# Reading an Acidic Surface: Antibody Mutations Against a P-II Family Nitrogen Regulator

## The chemical problem

The target is a P-II family nitrogen regulator from Gemmatimonadota, one of a family of proteins that help bacteria sense and respond to nitrogen supply. The structures and effects described here are all computed: plausible, but unverified, predictions from a structural model.

Target sequence: MNEELKVIGAIVRLEVLEEVVTEPRKSGVPRMNIVHVRAVGTGADPTHPKWALELGTTYTEKARIEFVCPADRVDELACLICQHARTGQRGDGVVFASRVDEVIKIRTGVRGLEALA

The site poses a mixed problem. Its helices present many acids, Glu15, Glu18, Glu19, Glu23, Asp75 and Glu76, with Lys26 as a basic exception. Among them lie the less polar Cys79, Leu80 and Cys82. Beside these, Gln83 and His84 lead into a loop, Arg86 to Gly88, where exposed backbone can form hydrogen bonds. A binder must therefore answer negative charge, cover small greasy patches and satisfy polar groups, all at once.

The binder is an antibody Fv. The prefixes H: and L: mark its heavy and light chains, each numbered sequentially as shown; residues without a prefix belong to the target.

Starting design, heavy then light chain: VH: EVQLQESGPSLVKPSQTLSLTCSVTGDSIKNSGLSWIRKFPGNKLEYMGYIKRLGNTYYHPSLKSRISITRDTSKNQHYLQLSSVTTEDTATYYCANFSLDYWGEGTLVTVSA VL: DIVLTQSPATLSVTPGDSVSLSCRASQSVDLFLHWYQQKSHESPRLLIKYAKTRASGIPSRFSGSGSGTDFTLSINSVETEDFGMYFCQQNGGNLSTFGGGTKLEIK

Backbone model:
């Protein structure tokens, strides 16, 4: 019987990035990925809009973080990210969770949660 | 390990400003935010406000005109100031991290003539 | 303001009993509800975070359940060290608030 795994992703303000990386790691998340992104769409952050000629629209710079965790920790870790990312202003971002069918450590071939150790 | 310790006067007169210090050891306050909470006689807890690691503050609306939460990163300390105190501000004052999983020991402040 | 109403105000039990403490929010706080224990002359101690997750070092006899507006802290087989005050706290809105507390006392 395999424990179900999820990937948690979040799009957050750059100003809160250090906190939203640090706090899940303190709670035992062993690794995570960080990507700078340009966020476009309704509800965009009105405080730091930028224009992208190649897109023909405005955007804001945000960070996307992501990591894998056991499914039974998703509620805890998603709420943790929300608390630390929240400013109360429009454009605070989103947290999402998706099923991941397989996690494999590239160096060893170990599968599942142990692959993240 | 992170430790929090409140300090300041135990007795303050009405109309004066209550000033408390939260000293932090075991981590830099640049890495975490801090909350102030008080417990009134009768075991009622009130969340007073917070300061986040970048200096953003939020204050309980009923206290907003009288409260200031500040910090000095070079001393690794946070400060609470509450002006124009009355006897209704008599309480045990706690500092805690933003998530409220580490609390100081608390300090009793009595407001009395 | 989100008001948290805890019941009962006082709960008198014998060690070994199992108990449930209630916290009801005036509006949904989703999973942003936390439980604390405070014994005499001590600081509050986090027991349960995000409605159902035990904090580090908390015995398994403590458990939390609920979401939205109705939350329960359960203590299975109360021990003598468990007597004291229990508070719920929400941080789902802009202003964090605490419940009025439940006193757990020996019968």
């Amino acid at each position: 019987m395999n424990e179900e795994l999820k990937v948690i992703g979040a799009i957050v303000r750059l100003e809160v990035l250090e906190e939203v990386v640090t706090e899940p790691r303190k709670s035992g998340v062993p690794r995570m990925n960080i990507v700078h992104v340009r966020a476009v769409g309704t509800g965009a952050d009105p405080t730091h809009p930028k224009w992208a000629l190649e897109l023909g629209t405005t955007y804001t710079e945000k960070a996307r973080i992501e990591f894998v965790c056991p499914a039974d920790r998703v509620d805890e870790l998603a709420c943790l990210i929300c608390q630390h990312a929240r400013t109360g202003q429009r454009g605070d971002g989103v947290v999402f969770a998706s099923r991941v069918d397989e996690v494999i450590k590239i160096r060893t071939g170990v599968r599942g949660l142990e692959a993240l150790a | 390990e992170v430790q929090l310790q409140e300090s300041g006067p135990s007795l303050v007169k009405p109309s004066q400003t209550l000033s408390l210090t939260c000293s932090v050891t075991g981590d830099s306050i640049k890495n975490s935010g801090l909350s102030w909470i008080r417990k009134f006689p009768g075991n009622k807890l009130e969340y007073m406000g917070y300061i986040k690691r970048l200096g953003n503050t939020y204050y309980h609306p009923s206290l907003k005109s009288r409260i200031s939460i500040t910090r000095d990163t070079s001393k690794n300390q946070h400060y609470l100031q509450l002006s124009s105190v009355t006897t209704e501000d008599t309480a045990t004052y706690y500092c805690a991290n933003f998530s409220l999983d580490y609390w100081g020991e608390g300090t009793l402040v009595t407001v009395s003539a | 303001d989100i008001v948290l109403t805890q019941s009962p105000a006082t709960l008198s039990v014998t060690p070994g009993d199992s108990v449930s403490l209630s916290c009801r929010a005036s509006q949904s706080v989703d999973l942003f509800l936390h439980w604390y224990q405070q014994k005499s002359h001590e600081s509050p101690r986090l027991l349960i975070k995000y409605a159902k997750t035990r904090a580090s070092g908390i015995p398994s006899r403590f458990s939390g359940s609920g979401s939205g507006t109705d939350f329960t802290l359960s203590i299975n087989s109360v021990e003598t060290e468990d007597f004291g005050m229990y508070f719920c706290q929400q941080n789902g809105g802009n202003l964090s608030t605490f419940g009025g507390g439940t006193k757990l006392e020996i019968k």

In the starting model, H:Lys52, H:Arg53 and H:Leu54 in CDR-H2 face the acidic helix and His84. H:Phe98 and H:Ser99 in CDR-H3 also meet His84. The light chain covers Asp75, Glu76 and the cysteines, and reaches Gln83 and Arg86. This design is the first baseline.

## Round 1: H:lysine 52 to tyrosine, H:serine 99 to threonine, L:tyrosine 50 to phenylalanine

With these three mutations together, the modelled interface deteriorates severely, and the baseline stays. H:Lys52 had hydrogen-bonded to the backbone of His84 and Arg86, H:Ser99 to His84, while L:Tyr50 in CDR-L2 lay against Glu76, Cys79 and Leu80. The model cannot place the variant confidently, so its new contacts are unknown. Losing a positive charge near acids may contribute, but the mutations cannot be separated.

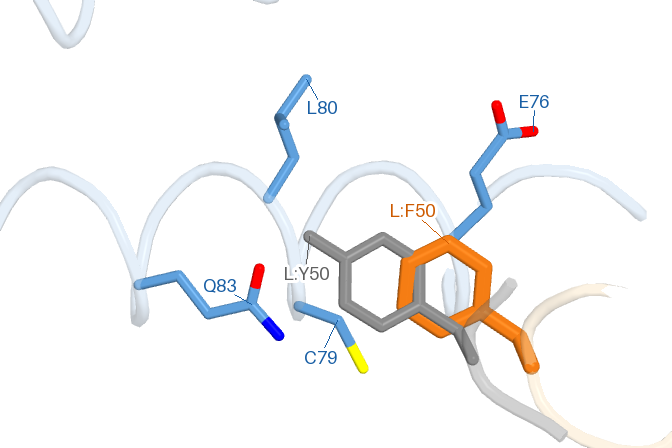
L:tyrosine 50 to phenylalanine, old side chain gray and new one orange, with target residues Glu76, Cys79, Leu80 and Gln83 in blue. Only one of the repeated predictions is pictured each time, with dashes for its possible hydrogen bonds; the text counts only contacts that most of the models share.

## Round 2: H:phenylalanine 98 to tryptophan, L:leucine 31 to glutamine

This pair also brings a severe deterioration, so the baseline is unchanged. H:Phe98 had rested on His84, and L:Leu31 in CDR-L1 had covered Asp75 and Cys79. No reliable placement remains to show what replaces them. Tryptophan is bulkier and glutamine more polar than the residue it replaces; either change could disturb the fit, and the round does not say which does.

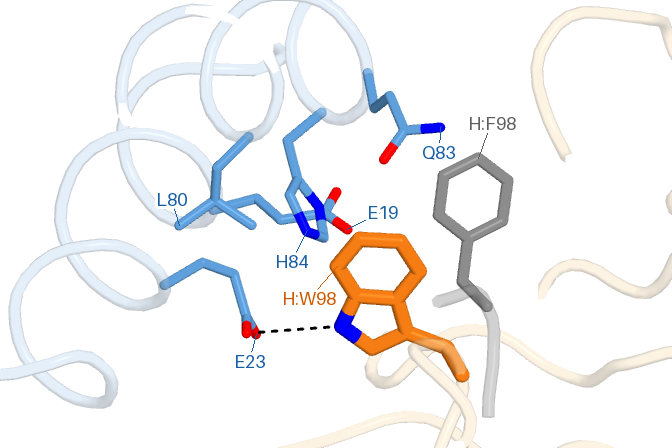
H:phenylalanine 98 to tryptophan, with target residues Glu19, Glu23, Leu80, Gln83 and His84.

## Round 3: H:leucine 54 to isoleucine, L:phenylalanine 32 to leucine

Both replacements stay hydrophobic, yet the modelled interface again becomes far worse and neither is kept. H:Leu54 had touched Glu15; L:Phe32 in CDR-L1 had packed against Cys79 and Cys82. The model offers no dependable view of the new side chains. Leucine lacks phenylalanine's flat aromatic ring, which may matter beside the cysteines, though the isoleucine could equally be responsible.

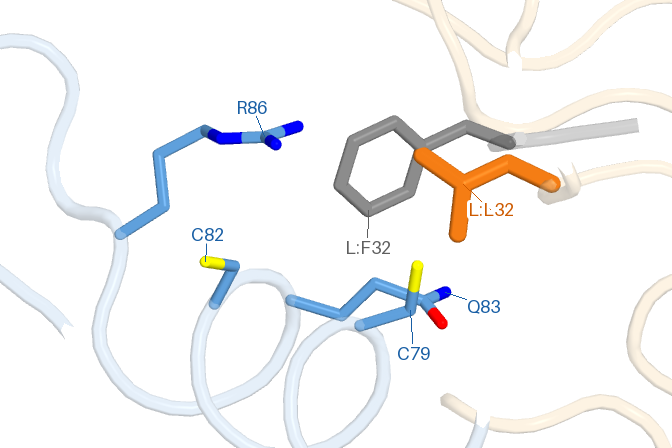
L:phenylalanine 32 to leucine, with target residues Cys79, Cys82, Gln83 and Arg86.

## Round 4: H:asparagine 56 to isoleucine

Made alone, this CDR-H2 mutation improves the modelled interface, and the variant becomes the baseline. Neither asparagine nor isoleucine has a steady contact with the target. Elsewhere, H:Ser99 gains a hydrogen bond to Gln83, but nothing shows how position 56 would cause that. The contacts leave the benefit largely unexplained.

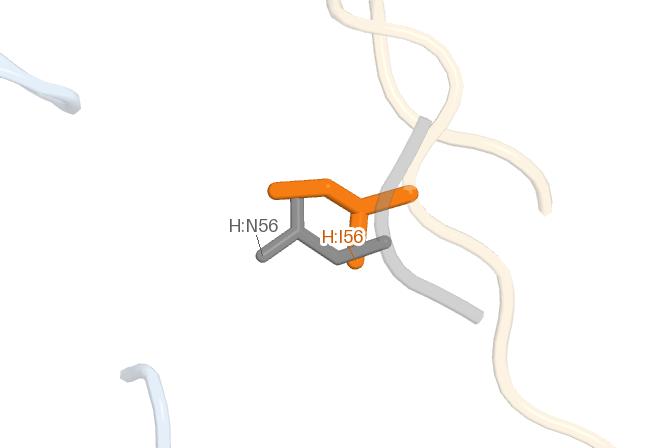
H:asparagine 56 to isoleucine, where no target residue is close enough to be drawn.

## Round 5: L:aspartate 30 to methionine

A single mutation in CDR-L1 now makes the modelled interface far worse, and it is dropped. L:Asp30 had no steady contact with the target, and the model gives no trustworthy position for the methionine. The swap trades a charged side chain for a greasy one, but the contacts do not reveal why that should cost so much. A residue can matter without touching the target.

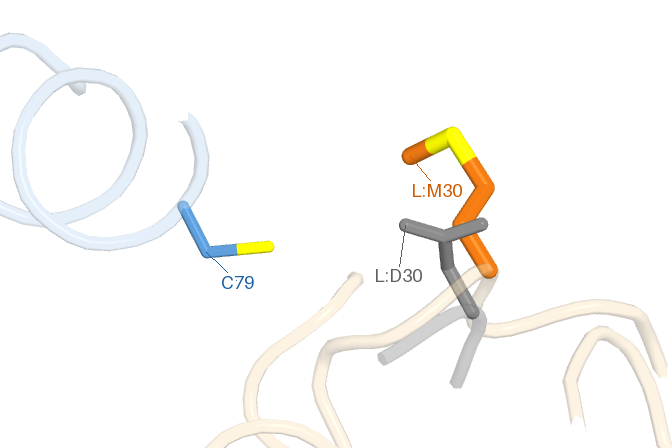
L:aspartate 30 to methionine, with target residue Cys79.

## Round 6: H:phenylalanine 98 to tyrosine

The modelled interface holds level, so the mutation is not carried forward. In the baseline, H:Phe98 packs against Gln83 and His84. Tyrosine keeps both contacts and adds a side-chain hydrogen bond to the backbone of Gln83, while L:Lys52 gains packing on Asp75. The likely reading is that tyrosine preserves the aromatic surface while its hydroxyl supplies polarity, without a clear net gain.

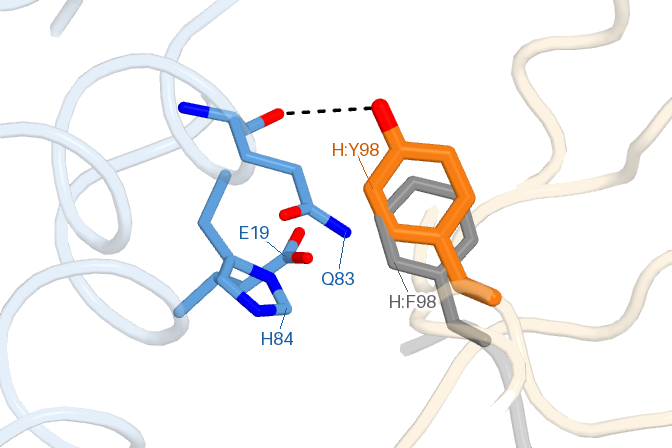
H:phenylalanine 98 to tyrosine, with target residues Glu19, Gln83 and His84.

## Round 7: H:serine 99 to glycine, L:leucine 31 to valine

Together these mutations cause a severe deterioration, and the baseline remains. H:Ser99 had hydrogen-bonded to Gln83 and His84, and L:Leu31 had packed on Asp75 and Cys79. The variant's own contacts cannot be read with confidence. Glycine has no side chain to offer a hydrogen bond, and valine is smaller than leucine, so both sites plausibly lose something; their shares are unknown.

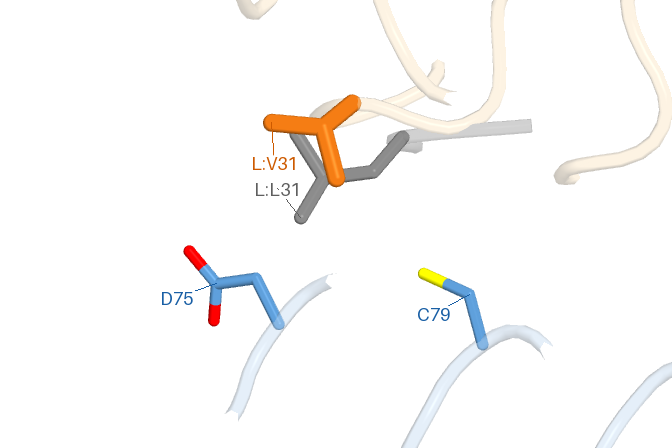
L:leucine 31 to valine, with target residues Asp75 and Cys79.

## Round 8: H:lysine 52 to tryptophan

Here position 52 is tested alone, and the modelled interface falls far below the baseline, which stands. H:Lys52 forms a salt bridge with Glu19 and hydrogen-bonds to the backbone of His84. Tryptophan has no positive charge to answer the glutamate, which probably explains much of the loss, although the variant has no confident placement to confirm it.

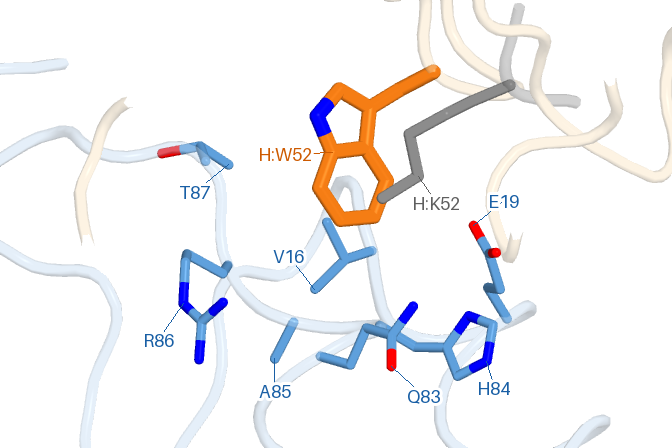
H:lysine 52 to tryptophan, with target residues including Glu19, Gln83, His84 and Arg86.

## Round 9: L:asparagine 91 to threonine

This CDR-L3 mutation leaves the modelled interface about where it was, so asparagine stays. Threonine keeps the hydrogen bond to Gln83 and adds packing there, and the residue's own backbone still hydrogen-bonds to Arg86. L:Tyr50 also gains packing on Gln83, while H:Ser99 loses its hydrogen bond to that residue. Threonine is another small polar side chain, which fits the modest effect.

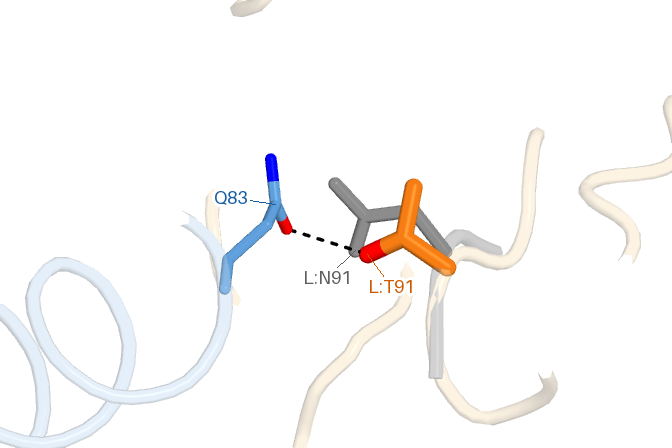
L:asparagine 91 to threonine, with target residue Gln83.

## Round 10: H:lysine 52 to arginine, H:arginine 53 to leucine, H:phenylalanine 98 to tyrosine

The modelled interface improves with this trio, which becomes the baseline. H:Arg52 keeps the salt bridge with Glu19 and the bond to His84's backbone, and adds one to Arg86's backbone. H:Arg53 had paired with Glu23 but sat near the like-charged Lys26; H:Leu53 instead packs on Glu18 and Glu19. H:Tyr98 again hydrogen-bonds to Gln83's backbone, while H:Ser99 loses its bond to Gln83. Retaining positive charge at 52 and relieving repulsion at 53 may both help, but credit belongs to the set.

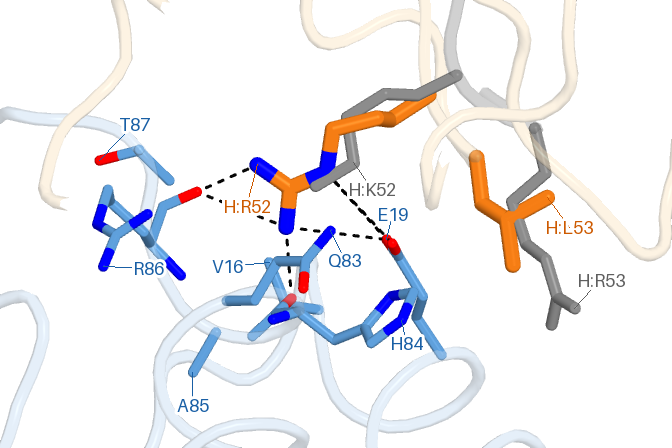
H:lysine 52 to arginine and H:arginine 53 to leucine, with target residues including Glu19, Gln83, His84 and Arg86.

## Round 11: H:tyrosine 50 to aspartate, L:phenylalanine 32 to leucine

The modelled interface deteriorates severely with this pair, and the baseline stands. This time the variant's contacts are visible. H:Tyr50 had only grazed Arg86 and Thr87; aspartate has no steady contact. L:Leu32 keeps Cys79 but exchanges Cys82 for Gln83. H:Arg52 gains a bond to Gln83's backbone and L:Asn91 packs on Gln83, yet the salt bridges from H:Arg52 to Glu19 and L:Lys52 to Asp75 disappear, as does the L:Gly92 backbone bond to Arg86. Losing that charge pairing is a likely part of the cost.

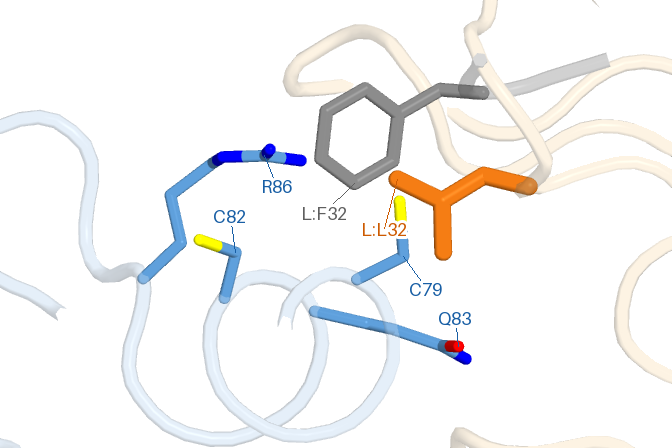
L:phenylalanine 32 to leucine, with target residues Cys79, Cys82, Gln83 and Arg86.

## Round 12: H:tyrosine 50 to serine, H:arginine 52 to tyrosine, L:phenylalanine 32 to leucine

Again the modelled interface becomes far worse, and nothing is carried forward. H:Arg52 had joined Glu19 to the backbone of His84 and Arg86, while L:Phe32 had covered both cysteines. The new arrangement is too uncertain to interpret. Removing the positive charge at 52 is a plausible contributor, but three mutations share the result.

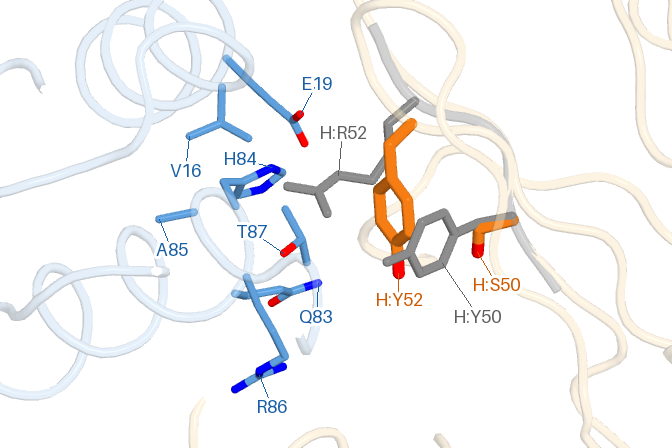
H:arginine 52 to tyrosine and H:tyrosine 50 to serine, laid onto the earlier design's pose, with target residues including Glu19, His84 and Arg86.

## Round 13: H:arginine 52 to alanine, H:leucine 54 to phenylalanine, L:threonine 53 to lysine

This combination, too, is severely worse in the model, and the baseline holds. Alanine cannot replace the charge and hydrogen bonding of H:Arg52, a likely loss. H:Leu54 had packed on Glu15 and L:Thr53 on Glu76, but without a confident placement, the effects of the larger phenylalanine and the added lysine cannot be judged.

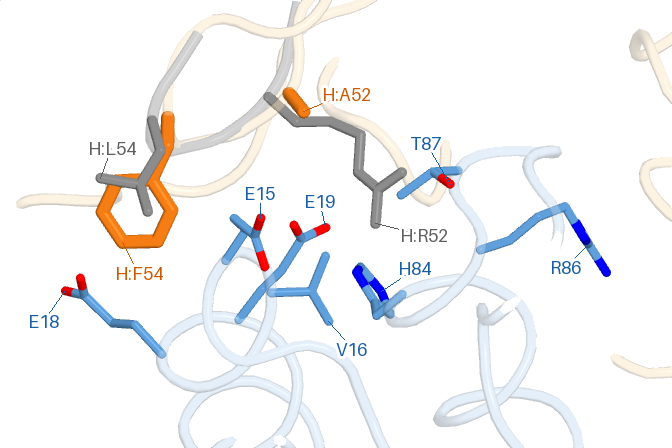
H:arginine 52 to alanine and H:leucine 54 to phenylalanine, laid onto the earlier design's pose, with target residues including Glu15, Glu18, Glu19 and His84.

## Round 14: H:leucine 53 to arginine, L:threonine 53 to valine

The modelled interface is essentially unchanged, so the baseline is kept. H:Arg53 still packs on Glu19 but no longer on Glu18, and L:Val53 continues to pack on Glu76. Valine is close to threonine in size, which may explain that preserved contact. At H:53, neither the greasy nor the charged side chain shows a clear advantage here.

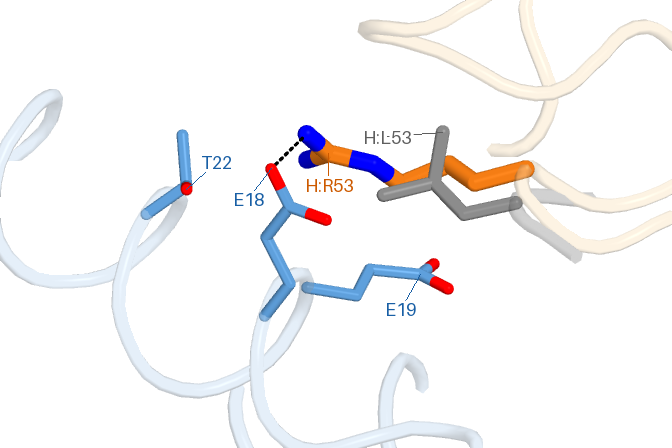
H:leucine 53 to arginine, with target residues Glu18, Glu19 and Thr22.

## Round 15: H:tyrosine 98 to phenylalanine, H:leucine 100 to glycine, L:asparagine 91 to phenylalanine

Even with three mutations, the modelled interface stays about level, and none is adopted. H:Phe98 still packs on Gln83 and His84, now with a hydrogen bond from its own backbone to Gln83. H:100 has no steady contact before or after. L:Phe91 trades its side-chain bond to Gln83 for packing and keeps the backbone bond to Arg86. New links from H:Asp27 to Lys26 and H:Ser99 to Glu23 may offset losses.

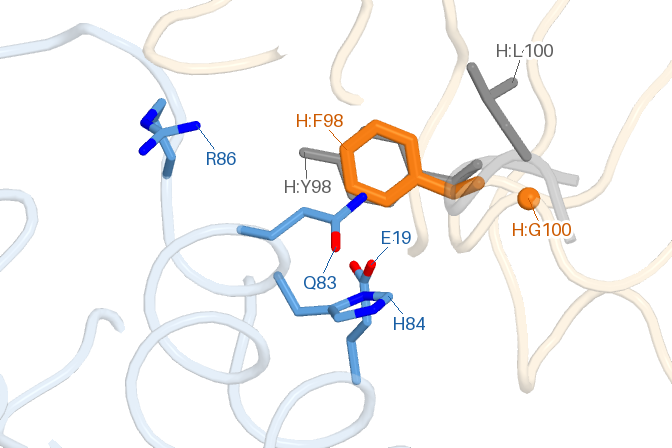
H:tyrosine 98 to phenylalanine and H:leucine 100 to glycine, with target residues Glu19, Gln83, His84 and Arg86.

## Round 16: L:tyrosine 50 to tryptophan

Alone, this mutation makes the modelled interface plainly worse, and tyrosine stays. Tryptophan still packs on Glu76, Cys79 and Leu80, but the hydrogen bond to Gln83 is lost, along with the neighboring salt bridge from L:Lys49 to Glu76. Aromatic surface alone does not seem enough; the lost polar and charged contacts are the likely cost.

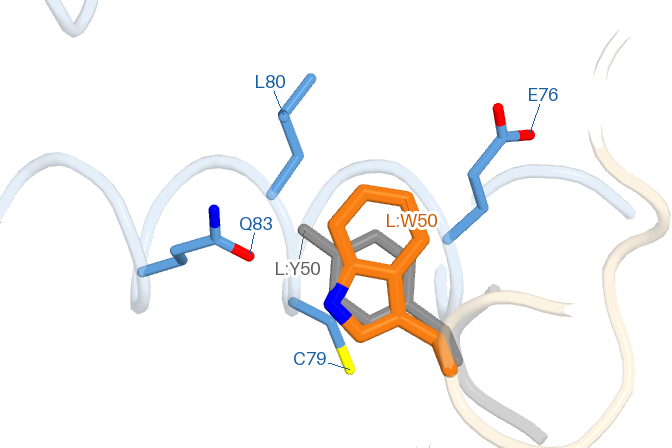
L:tyrosine 50 to tryptophan, with target residues Glu76, Cys79, Leu80 and Gln83.

## Round 17: H:leucine 54 to alanine, L:glycine 93 to threonine

The modelled interface improves with this pair, and the variant becomes the baseline. H:Ala54 only grazes Glu15, where leucine had packed; L:Thr93 in CDR-L3, like the glycine before it, just brushes Arg86. Greasy packing on a charged glutamate may have been worth little, but the contacts do not explain the gain or divide it between the two mutations.

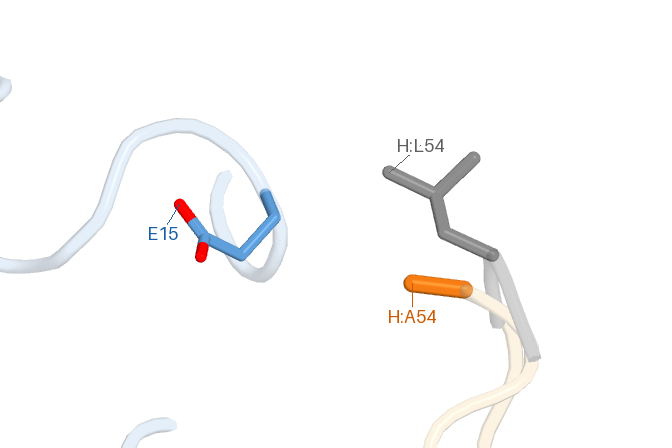
H:leucine 54 to alanine, with target residue Glu15.

## The final design

The last baseline is the best design overall, and its modelled interface is far better than the starting one. It carries H:Arg52, H:Leu53, H:Ala54, H:Ile56, H:Tyr98 and L:Thr93.

Final design, heavy then light chain: VH: EVQLQESGPSLVKPSQTLSLTCSVTGDSIKNSGLSWIRKFPGNKLEYMGYIRLAGITYYHPSLKSRISITRDTSKNQHYLQLSSVTTEDTATYYCANYSLDYWGEGTLVTVSA VL: DIVLTQSPATLSVTPGDSVSLSCRASQSVDLFLHWYQQKSHESPRLLIKYAKTRASGIPSRFSGSGSGTDFTLSINSVETEDFGMYFCQQNGTNLSTFGGGTKLEIK

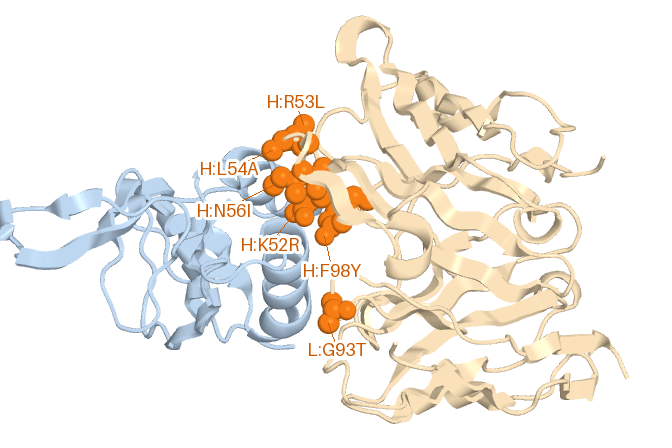
The whole final complex, target pale blue and binder pale orange, with side chains that differ from the start shown as orange spheres.

## What this target wants from a binder

The predictions favor a positive charge at H:52, facing Glu19 and the backbone of His84 and Arg86. Lysine and arginine both serve; tryptophan fails alone, and tyrosine and alanine fail in combinations. At H:98, phenylalanine or tyrosine suits Gln83 and His84, while tryptophan is doubtful, having been tried only with a partner.

On the light chain, tyrosine at L:50 combines aromatic packing with a polar link to Gln83, and tryptophan is a poor substitute. L:Lys49 and L:Lys52 answer Glu76 and Asp75. Keeping L:Leu31 and L:Phe32 over the Cys79 region is prudent, as is keeping H:Ser99 near His84, though their replacements were never tested alone. L:91 is more forgiving, perhaps because its backbone bond to Arg86 survives each change.

H:53 tolerates leucine or arginine. At H:54, alanine appears in a favorable pair, whereas isoleucine and phenylalanine appear only in poor combinations. H:Ile56 helps and L:Asp30 resists methionine, both without a contact that explains why. The main things to avoid are giving up positive charge opposite the acids and assuming that a larger aromatic will improve a contact that already fits.